# Designing a nanobody against a cytochrome c domain-containing protein

The target is a cytochrome c domain-containing protein: MRQLLASLAITLGAVGTVHADMQSDADAAAGKEKAQACAACHGPTGVGIGPIFPNLAGQHAPYLARQIIDIRDGDRAVPQMVGQLDDYTDQDAWNVAAWFASQEPVVGQADPDQQLLERGKELYRAGDLAKGVPACSACHSPNGGGIGSAGYPALSGQHAEYIVTSLQAFAAGDRSNDLNGMMSDIASRMSDEDMEAVGNYVQGLH

The starting binder is a nanobody (VHH): EVQLVESGGGVVQPGGSLRLSCVASRIDISREVMAWYRQTPGNQRDWLATINDRGSTYYADSVKGRFTVSRDNAKNTVYLQMNSLRPEDTALYYCRDLLYNYWGQGTLVTVSS

The predicted pose of the binder on its target:
């Protein structure tokens, strides 16, 4: 059903209407109650406990809801979250997403190494034409705030190690829940050094 | 192969205390994020406490103030100190490595009068 609807509607057909209703119906207080188990890795307010556990605080609700549903359904493999989302309804996902989206965003700090910062800034703002890497800012915005209605996550303040492991997973095909393979294609063109540089840059971006 | 082995479970009266140990082998916990869970029959495992690689600790509301997680990196061991135990704390208690998703086999705690 979902696959047929996505195939018939180029990007947003009937699916867009359903998501808008669940977002407007989202109950952040119910989301907080449902999200108690999330604190094991993401902290009580969505501040990741270790560098591979992403910050969720202040992330866009459409992105968060989609990731919760994709992980529940097996469309994004996250071994640490196996079994955690099995009893979630789609509305539960939107409720939890609303809760974390309402939390104060994390302000991070980059490693001040000049070469690392300069390379990360270059990649983020302008990409790398020779490698075919587009500017990250074209989708994730110049300040790393993302675009919630488009499903482009905020990157500002996110753990550098999480960014690197996510890009590596996209490049390797271990993560493939990106729209039309967009992040997978971009990541496949980046070196590990590129990934480290941009991960460091966005960790300090605000 | 990585192993996490819990011990220290047993029978205790309400109001009592127990200290659980989780000894890790074939992994250095000094760089790991470690957690404690418990499970009653027919239910999902409930998260109780986490300790990160820098020693910061986090607790579920149900155990905050009564349970304390700690680590001894030299012994490659994580502890759960459980005070003011109640009958509803009766469960199988598990240690978990959150980064690599390893679980122990559990140690049984029974709180009964």
């Amino acid at each position: 059903m979902r696959q047929l609807l996505a195939s018939l509607a180029i990007t947003l057909g009937a699916v867009g209407t359903v998501h808008a209703d669940m977002q407007s119906d989202a109950d952040a207080a119910a989301g907080k109650e449902k999200a108690q188990a999330c604190a094991a890795c993401h902290g009580p307010t969505g501040v990741g406990i270790g560098p591979i556990f992403p910050n969720l605080a202040g992330q866009h609700a459409p992105y968060l809801a989609r990731q919760i549903i994709d992980i529940r359904d097996g469309d994004r493999a996250v071994p640490q979250m196996v079994g955690q989302l099995d009893d979630y309804t789609d509305q539960d996902a939107w409720n939890v997403a609303a809760w974390f989206a309402s939390q104060e965003p994390v302000v991070g700090q980059a490693d001040p190494d000049q070469q690392l910062l300069e390379r990360g800034k270059e990649l983020y703002r302008a990409g790398d034409l020779a490698k075919g890497v587009p500017a990250c800012s074209a989708c994730h915005s110049p300040n790393g705030g993302g675009i919630g209605s488009a499903g482009y996550p905020a990157l500002s303040g996110q753990h550098a190690e999480y960014i690197v492991t996510s890009l590596q997973a996209f490049a390797a095909g271990d993560r493939s829940n990106d729209l039309n393979g967009m992040m997978s294609d971009i990541a496949s063109r980046m070196s590990d050094e590129d990934m480290e540089a941009v991960g460091n840059y966005v960790q300090g971006l605000h | 192969e990585v192993q996490l082995v819990e011990s220290g479970g047993g029978v205790v009266q309400p109001g009592g205390s127990l200290r659980l140990s989780c000894v890790a082998s074939r992994i250095d916990i000094s760089r790991e994020v470690m957690a404690w869970y418990r499970q009653t029959p027919g239910n999902q495992r409930d998260w109780l406490a986490t300790i990160n690689d820098r020693g910061s600790t986090y607790y579920a509301d149900s155990v905050k103030g009564r349970f304390t997680v700690s680590r001894d990196n030299a012994k490659n061991t994580v502890y759960l100190q459980m005070n003011s135990l109640r009958p509803e704390d009766t469960a199988l208690y598990y240690c978990r490595d959150l980064l690599y998703n390893y679980w122990g086999q559990g140690t049984l705690v029974t709180v009964s009068s």

The site on the target combines helical residues (Q36, A39, A40, C41, P79 and Q80) with loop residues (P44, I49, G50, P51, I52, F53, Q84 and D87). Numbering runs sequentially along each chain and follows no antibody scheme.

All structures and outcomes here are computed, not measured, and real binding may differ. Each variant makes one replacement in the template, meaning the best design so far, and is compared with it. The first template is the starting nanobody, which has no reliable placement on the target.

## CDR2 and CDR3

What does Y58S do to the binder's CDR2, where the tyrosine has no dependable target contacts to begin with?

The variant ranks lower, and its placement is still uncertain. Serine gives up a broad aromatic surface, but without a trustworthy complex the drop cannot be traced to a contact.

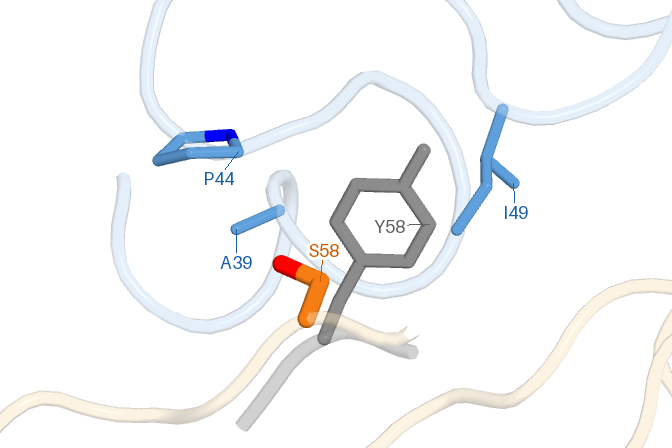
Y58S near target A39, P44 and I49, with the old side chain in gray, the new one in orange and target residues in blue. Dashes in these pictures mark polar contacts in a single prediction; the text goes by what most predictions agree on, which may be fewer bonds.

How does Y58K fare, with a long, positively charged side chain replacing that same tyrosine?

It is predicted to impair binding, and the position of the nanobody remains unresolved. Both serine and lysine remove the ring, which tentatively suggests that the ring is useful.

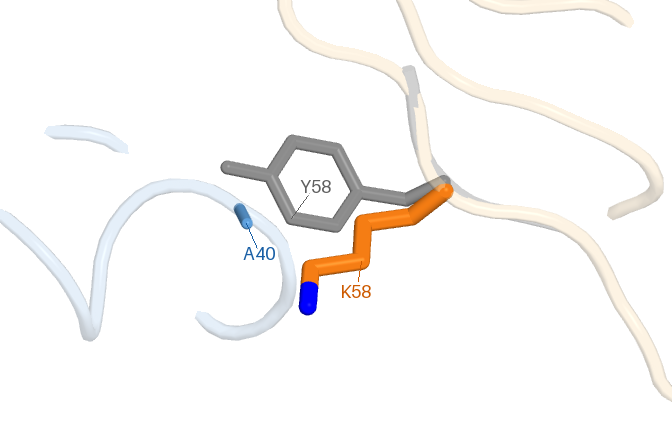
Y58K near target A40, with the old binder laid onto the new pose.

In CDR3, binder L98 also lacks an established partner. What follows from L98I, which moves the side-chain branch closer to the backbone?

The modelled interaction gets weaker. Isoleucine is about as hydrophobic as leucine, so shape may matter, though the complex is too uncertain to show how.

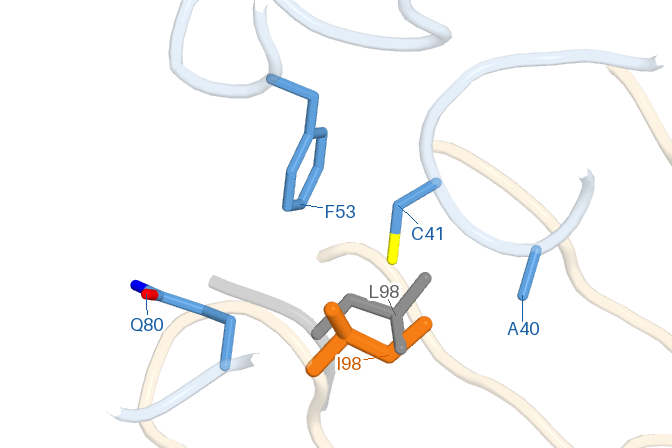
L98I near target A40, C41, F53 and Q80.

What about R96L, which trades a charged CDR3 residue with no known contacts for a hydrophobic one?

This variant ranks lower. Leucine cannot donate side-chain hydrogen bonds as arginine does, but no reliable arrangement emerges to tie the result to a particular bond.

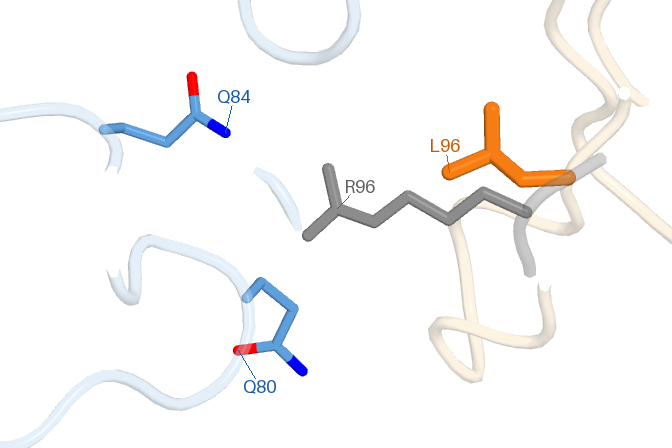
R96L near target Q80 and Q84.

Binder N101, near the end of CDR3, cannot yet be assigned a partner either. What is the effect of a large aromatic side chain there, N101Y?

It is predicted to be harmful. The nanobody still finds no definite position, leaving the cause open.

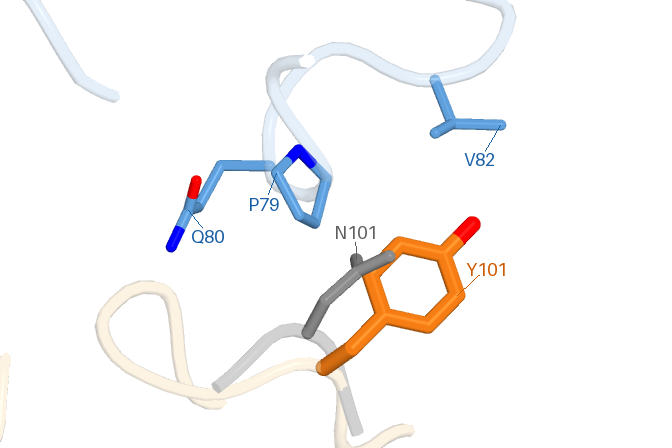
N101Y near target P79, Q80 and V82.

How does the same exchange play out in CDR2, as N52Y, where the asparagine's contacts are equally uncertain?

N52Y is predicted to weaken binding, again with no convincing placement. A small amide may suit this position better than a bulky ring. The starting sequence remains the template.

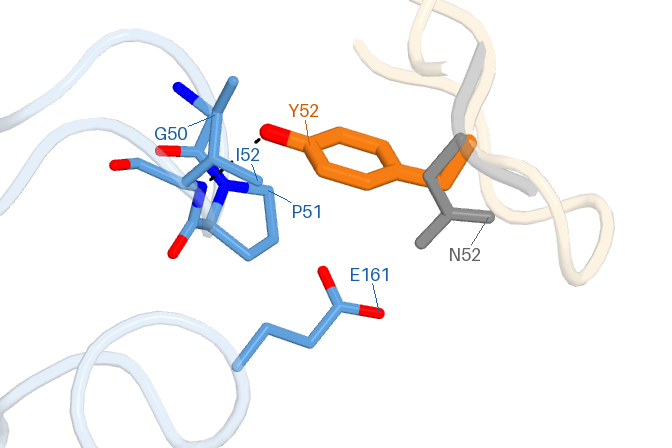
N52Y near target G50, P51, I52 and E161, with the old binder laid onto the new pose.

## CDR1 and the end of CDR3

Binder V33 is a small hydrophobic residue in CDR1, with no dependable contacts. What happens with V33Y?

The modelled interaction gets much stronger, and the nanobody now takes a defined position. Y33 lies against target I49, G50 and F53. The ring probably covers this largely nonpolar loop in a way the short valine cannot, and G50, having no side chain, may let it come close. V33Y is carried forward in the template.

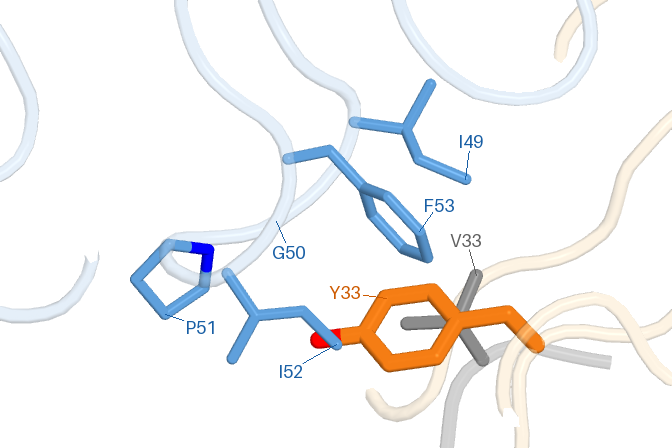
V33Y near target I49, G50, P51, I52 and F53.

In this template, binder N101 only grazes target P79, Q80 and V82. What does N101V change?

It is predicted to improve binding. V101 rests against P79 and Q80, where a compact nonpolar group plausibly suits the proline ring and the glutamine's methylene groups. Tyrosine ranked lower here, albeit in the starting sequence, so added bulk alone seems not to be the reason. The template becomes V33Y+N101V.

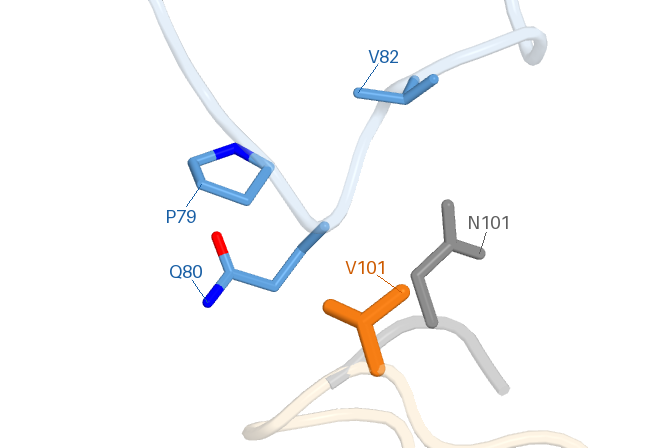
N101V near target P79, Q80 and V82.

## The target's I49 loop and Q80

Binder N52 now forms a hydrogen bond with the backbone of target I49. How does N52T, another small polar residue, compare?

It ranks lower. T52 touches I49, but the hydrogen bond is gone. Threonine's hydroxyl sits closer to its own backbone than asparagine's amide does, and probably lacks the reach or angle to replace it.

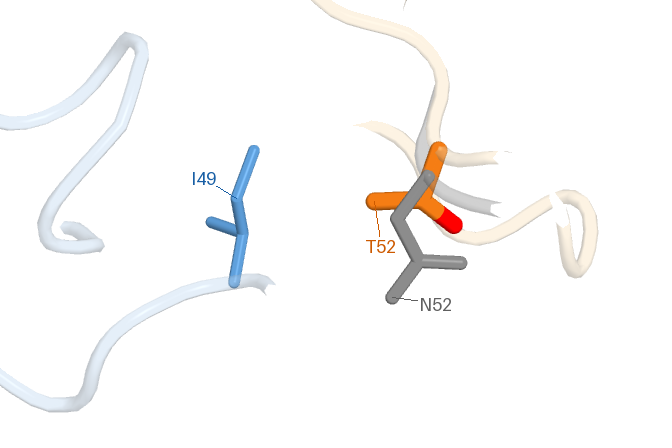
N52T near target I49.

The side chain of binder L99 lies against target I52, while its backbone hydrogen-bonds to target Q80. What comes of L99F?

L99F is predicted to impair binding severely, and the nanobody loses its well-defined placement. The rigid ring may fit poorly where leucine sits, but no reliable contacts remain to confirm this.

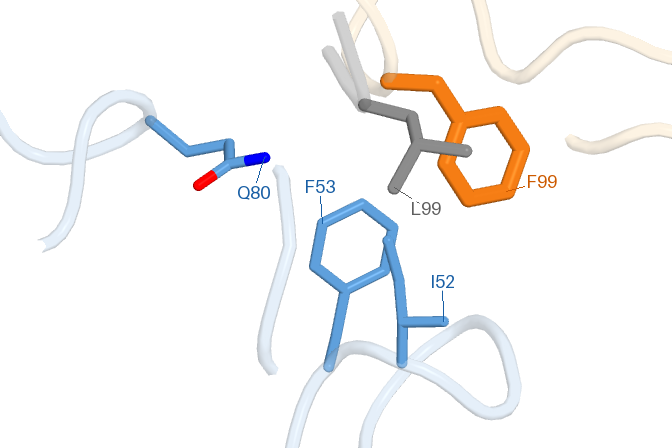
L99F near target I52, F53 and Q80.

And what of L99Y, which puts a hydroxyl-bearing ring in place of the leucine that meets I52 and Q80?

It is predicted to be harmless, ranking about level with the template, which keeps L99. Y99 preserves both the I52 contact and the backbone bond to Q80. Elsewhere, binder Y33 gains contact with I52, and binder Y58 loses contact with target P44.

An aromatic ring can therefore fit, so size alone cannot account for the phenylalanine result. The hydroxyl may matter, but the contacts do not explain the difference.

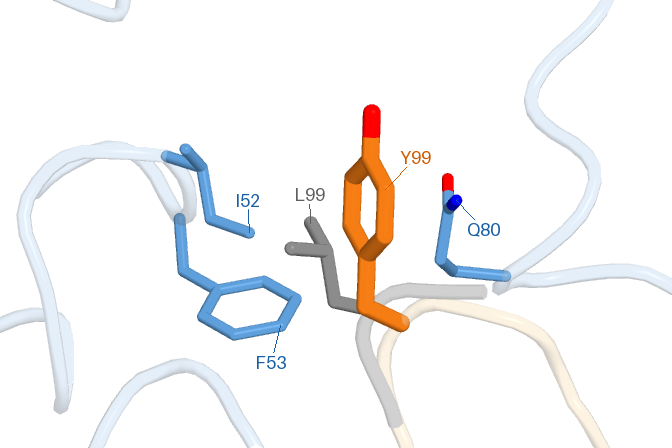
L99Y near target I52, F53 and Q80.

In the current template, binder R96 hydrogen-bonds to the backbone of target Q80. What does R96L do in this setting?

The modelled interaction gets far weaker. L96 makes no lasting contact with the target, the nanobody shifts, and Y58 separates from P44. Arginine's long reach and hydrogen-bond donors likely help hold CDR3 in place, and leucine offers neither. This agrees with the lower rank of R96L in the starting sequence.

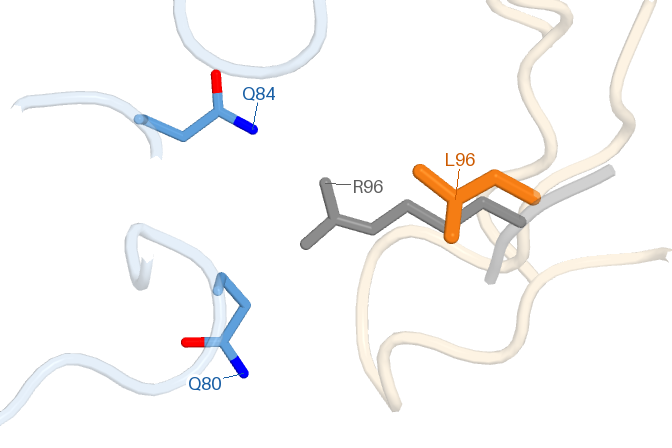
R96L near target Q80 and Q84.

The ring of binder Y58 sits against target P44 and I49. How does the hydrophobic but nonaromatic replacement Y58L fare?

It ranks far lower. L58 still touches both P44 and I49, so the contacts alone do not explain the fall. Since serine and lysine also ranked lower, a reasonable inference is that tyrosine's broad, flat shape fits especially well.

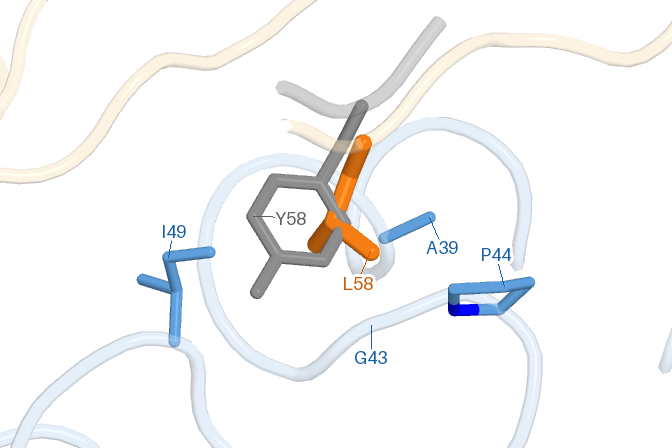
Y58L near target A39, G43, P44 and I49.

Returning to binder N52 and its bond to the I49 backbone, what is the effect of N52V?

It is predicted to weaken binding sharply, and the complex can no longer be placed reliably. Valine resembles threonine in shape but has no polar group on its side chain. Together with the tyrosine and threonine variants, this suggests that the position depends on the size and bonding geometry of asparagine's amide.

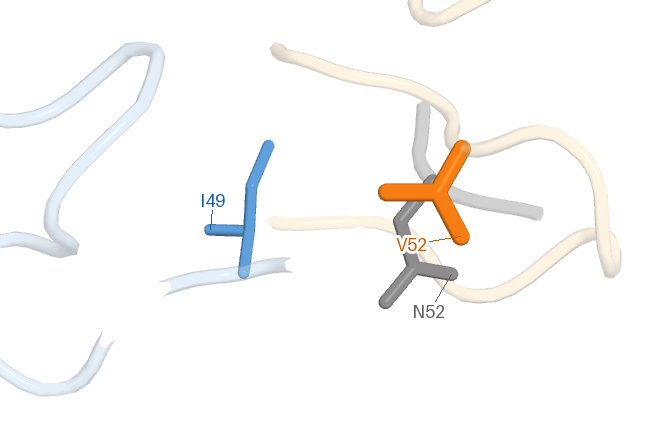
N52V near target I49.

## CDR2 near the target's A40, and CDR1

Binder T50, in CDR2, hydrogen-bonds to the backbone of target A40. What happens when T50S removes its methyl group?

The replacement is predicted to be helpful. S50 keeps the bond to A40, and binder L98 now also touches A40, while Y58 loses contact with P44. The smaller side chain may let the two surfaces settle closer around A40. Because the P44 contact disappears in variants that rank higher, level and lower, it seems not to be decisive. T50S joins the template.

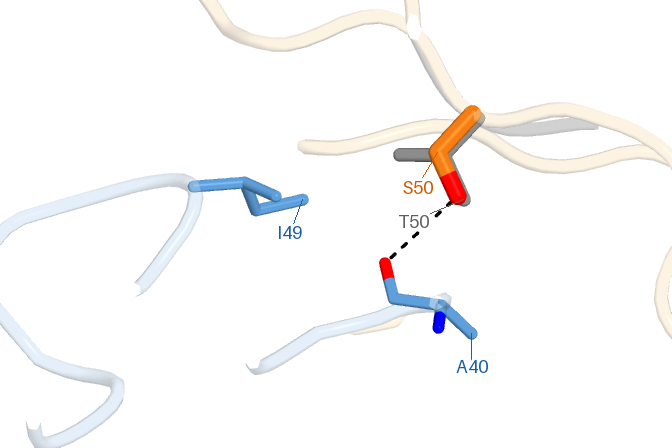
T50S near target A40 and I49.

Binder E32, in CDR1, has no persistent contact with the target. What does E32D do, shortening the side chain while keeping its charge?

The ranking is essentially unchanged, and the template keeps E32. D32 makes no persistent contact either, which probably explains the tolerance. The R96 bond to Q80 and the L98 contact with A40 both drop out of this model, however, a caution against reading too much into any single contact.

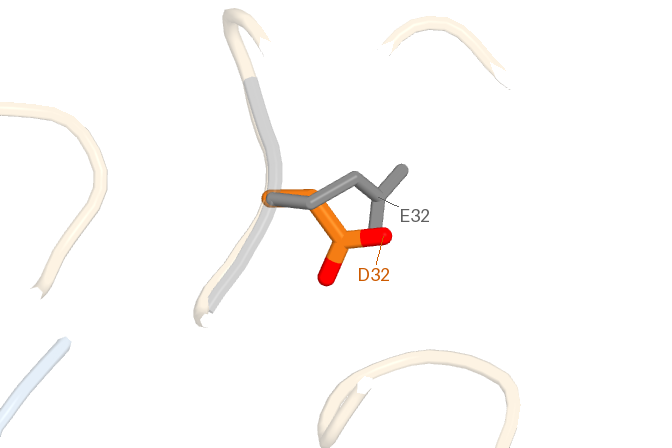
E32D, with no target residue close enough to be drawn.

## The whole interface

The best design overall is V33Y+T50S+N101V, which ranks far above the starting nanobody and has a confidently predicted interface.

Its sequence is: EVQLVESGGGVVQPGGSLRLSCVASRIDISREYMAWYRQTPGNQRDWLASINDRGSTYYADSVKGRFTVSRDNAKNTVYLQMNSLRPEDTALYYCRDLLYVYWGQGTLVTVSS

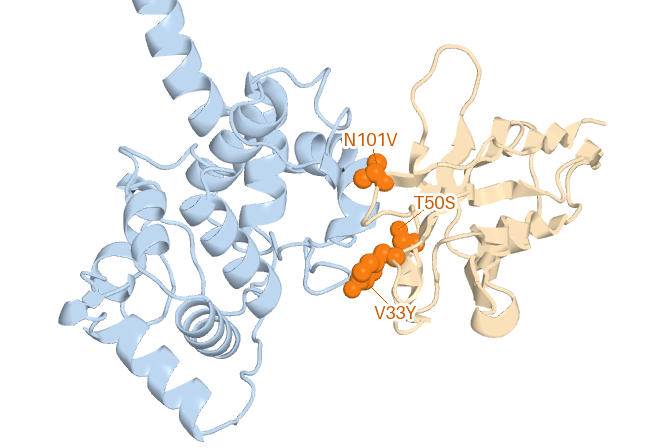
The whole final complex, with the target in pale blue, the binder in pale orange and the side chains that differ from the start as orange spheres.

On the target's loop from I49 to F53, the predictions favor broad nonpolar coverage backed by a well-placed hydrogen bond. Binder Y33, the source of the largest gain, covers I49, G50 and F53. Y58 lies against I49, and N52 both touches that residue and bonds to its backbone. At binder position 99, leucine meets I52, and tyrosine does about as well.

Around target A40, they favor a small hydroxyl at binder position 50, with serine bonding to the backbone. Hydrophobic residues surround it: L98 touches A40 and C41, and the framework residue W47, never varied here, touches A39 and A40. At target Q80, they favor the long hydrogen-bond donor R96, the backbone bond from L99 and a compact nonpolar V101.

The predictions argue against tyrosine, threonine or valine at binder position 52, serine, lysine or leucine at 58, leucine at 96 and phenylalanine at 99. Isoleucine at 98 and tyrosine at 101 are also disfavored, on weaker evidence from before the nanobody had a reliable placement.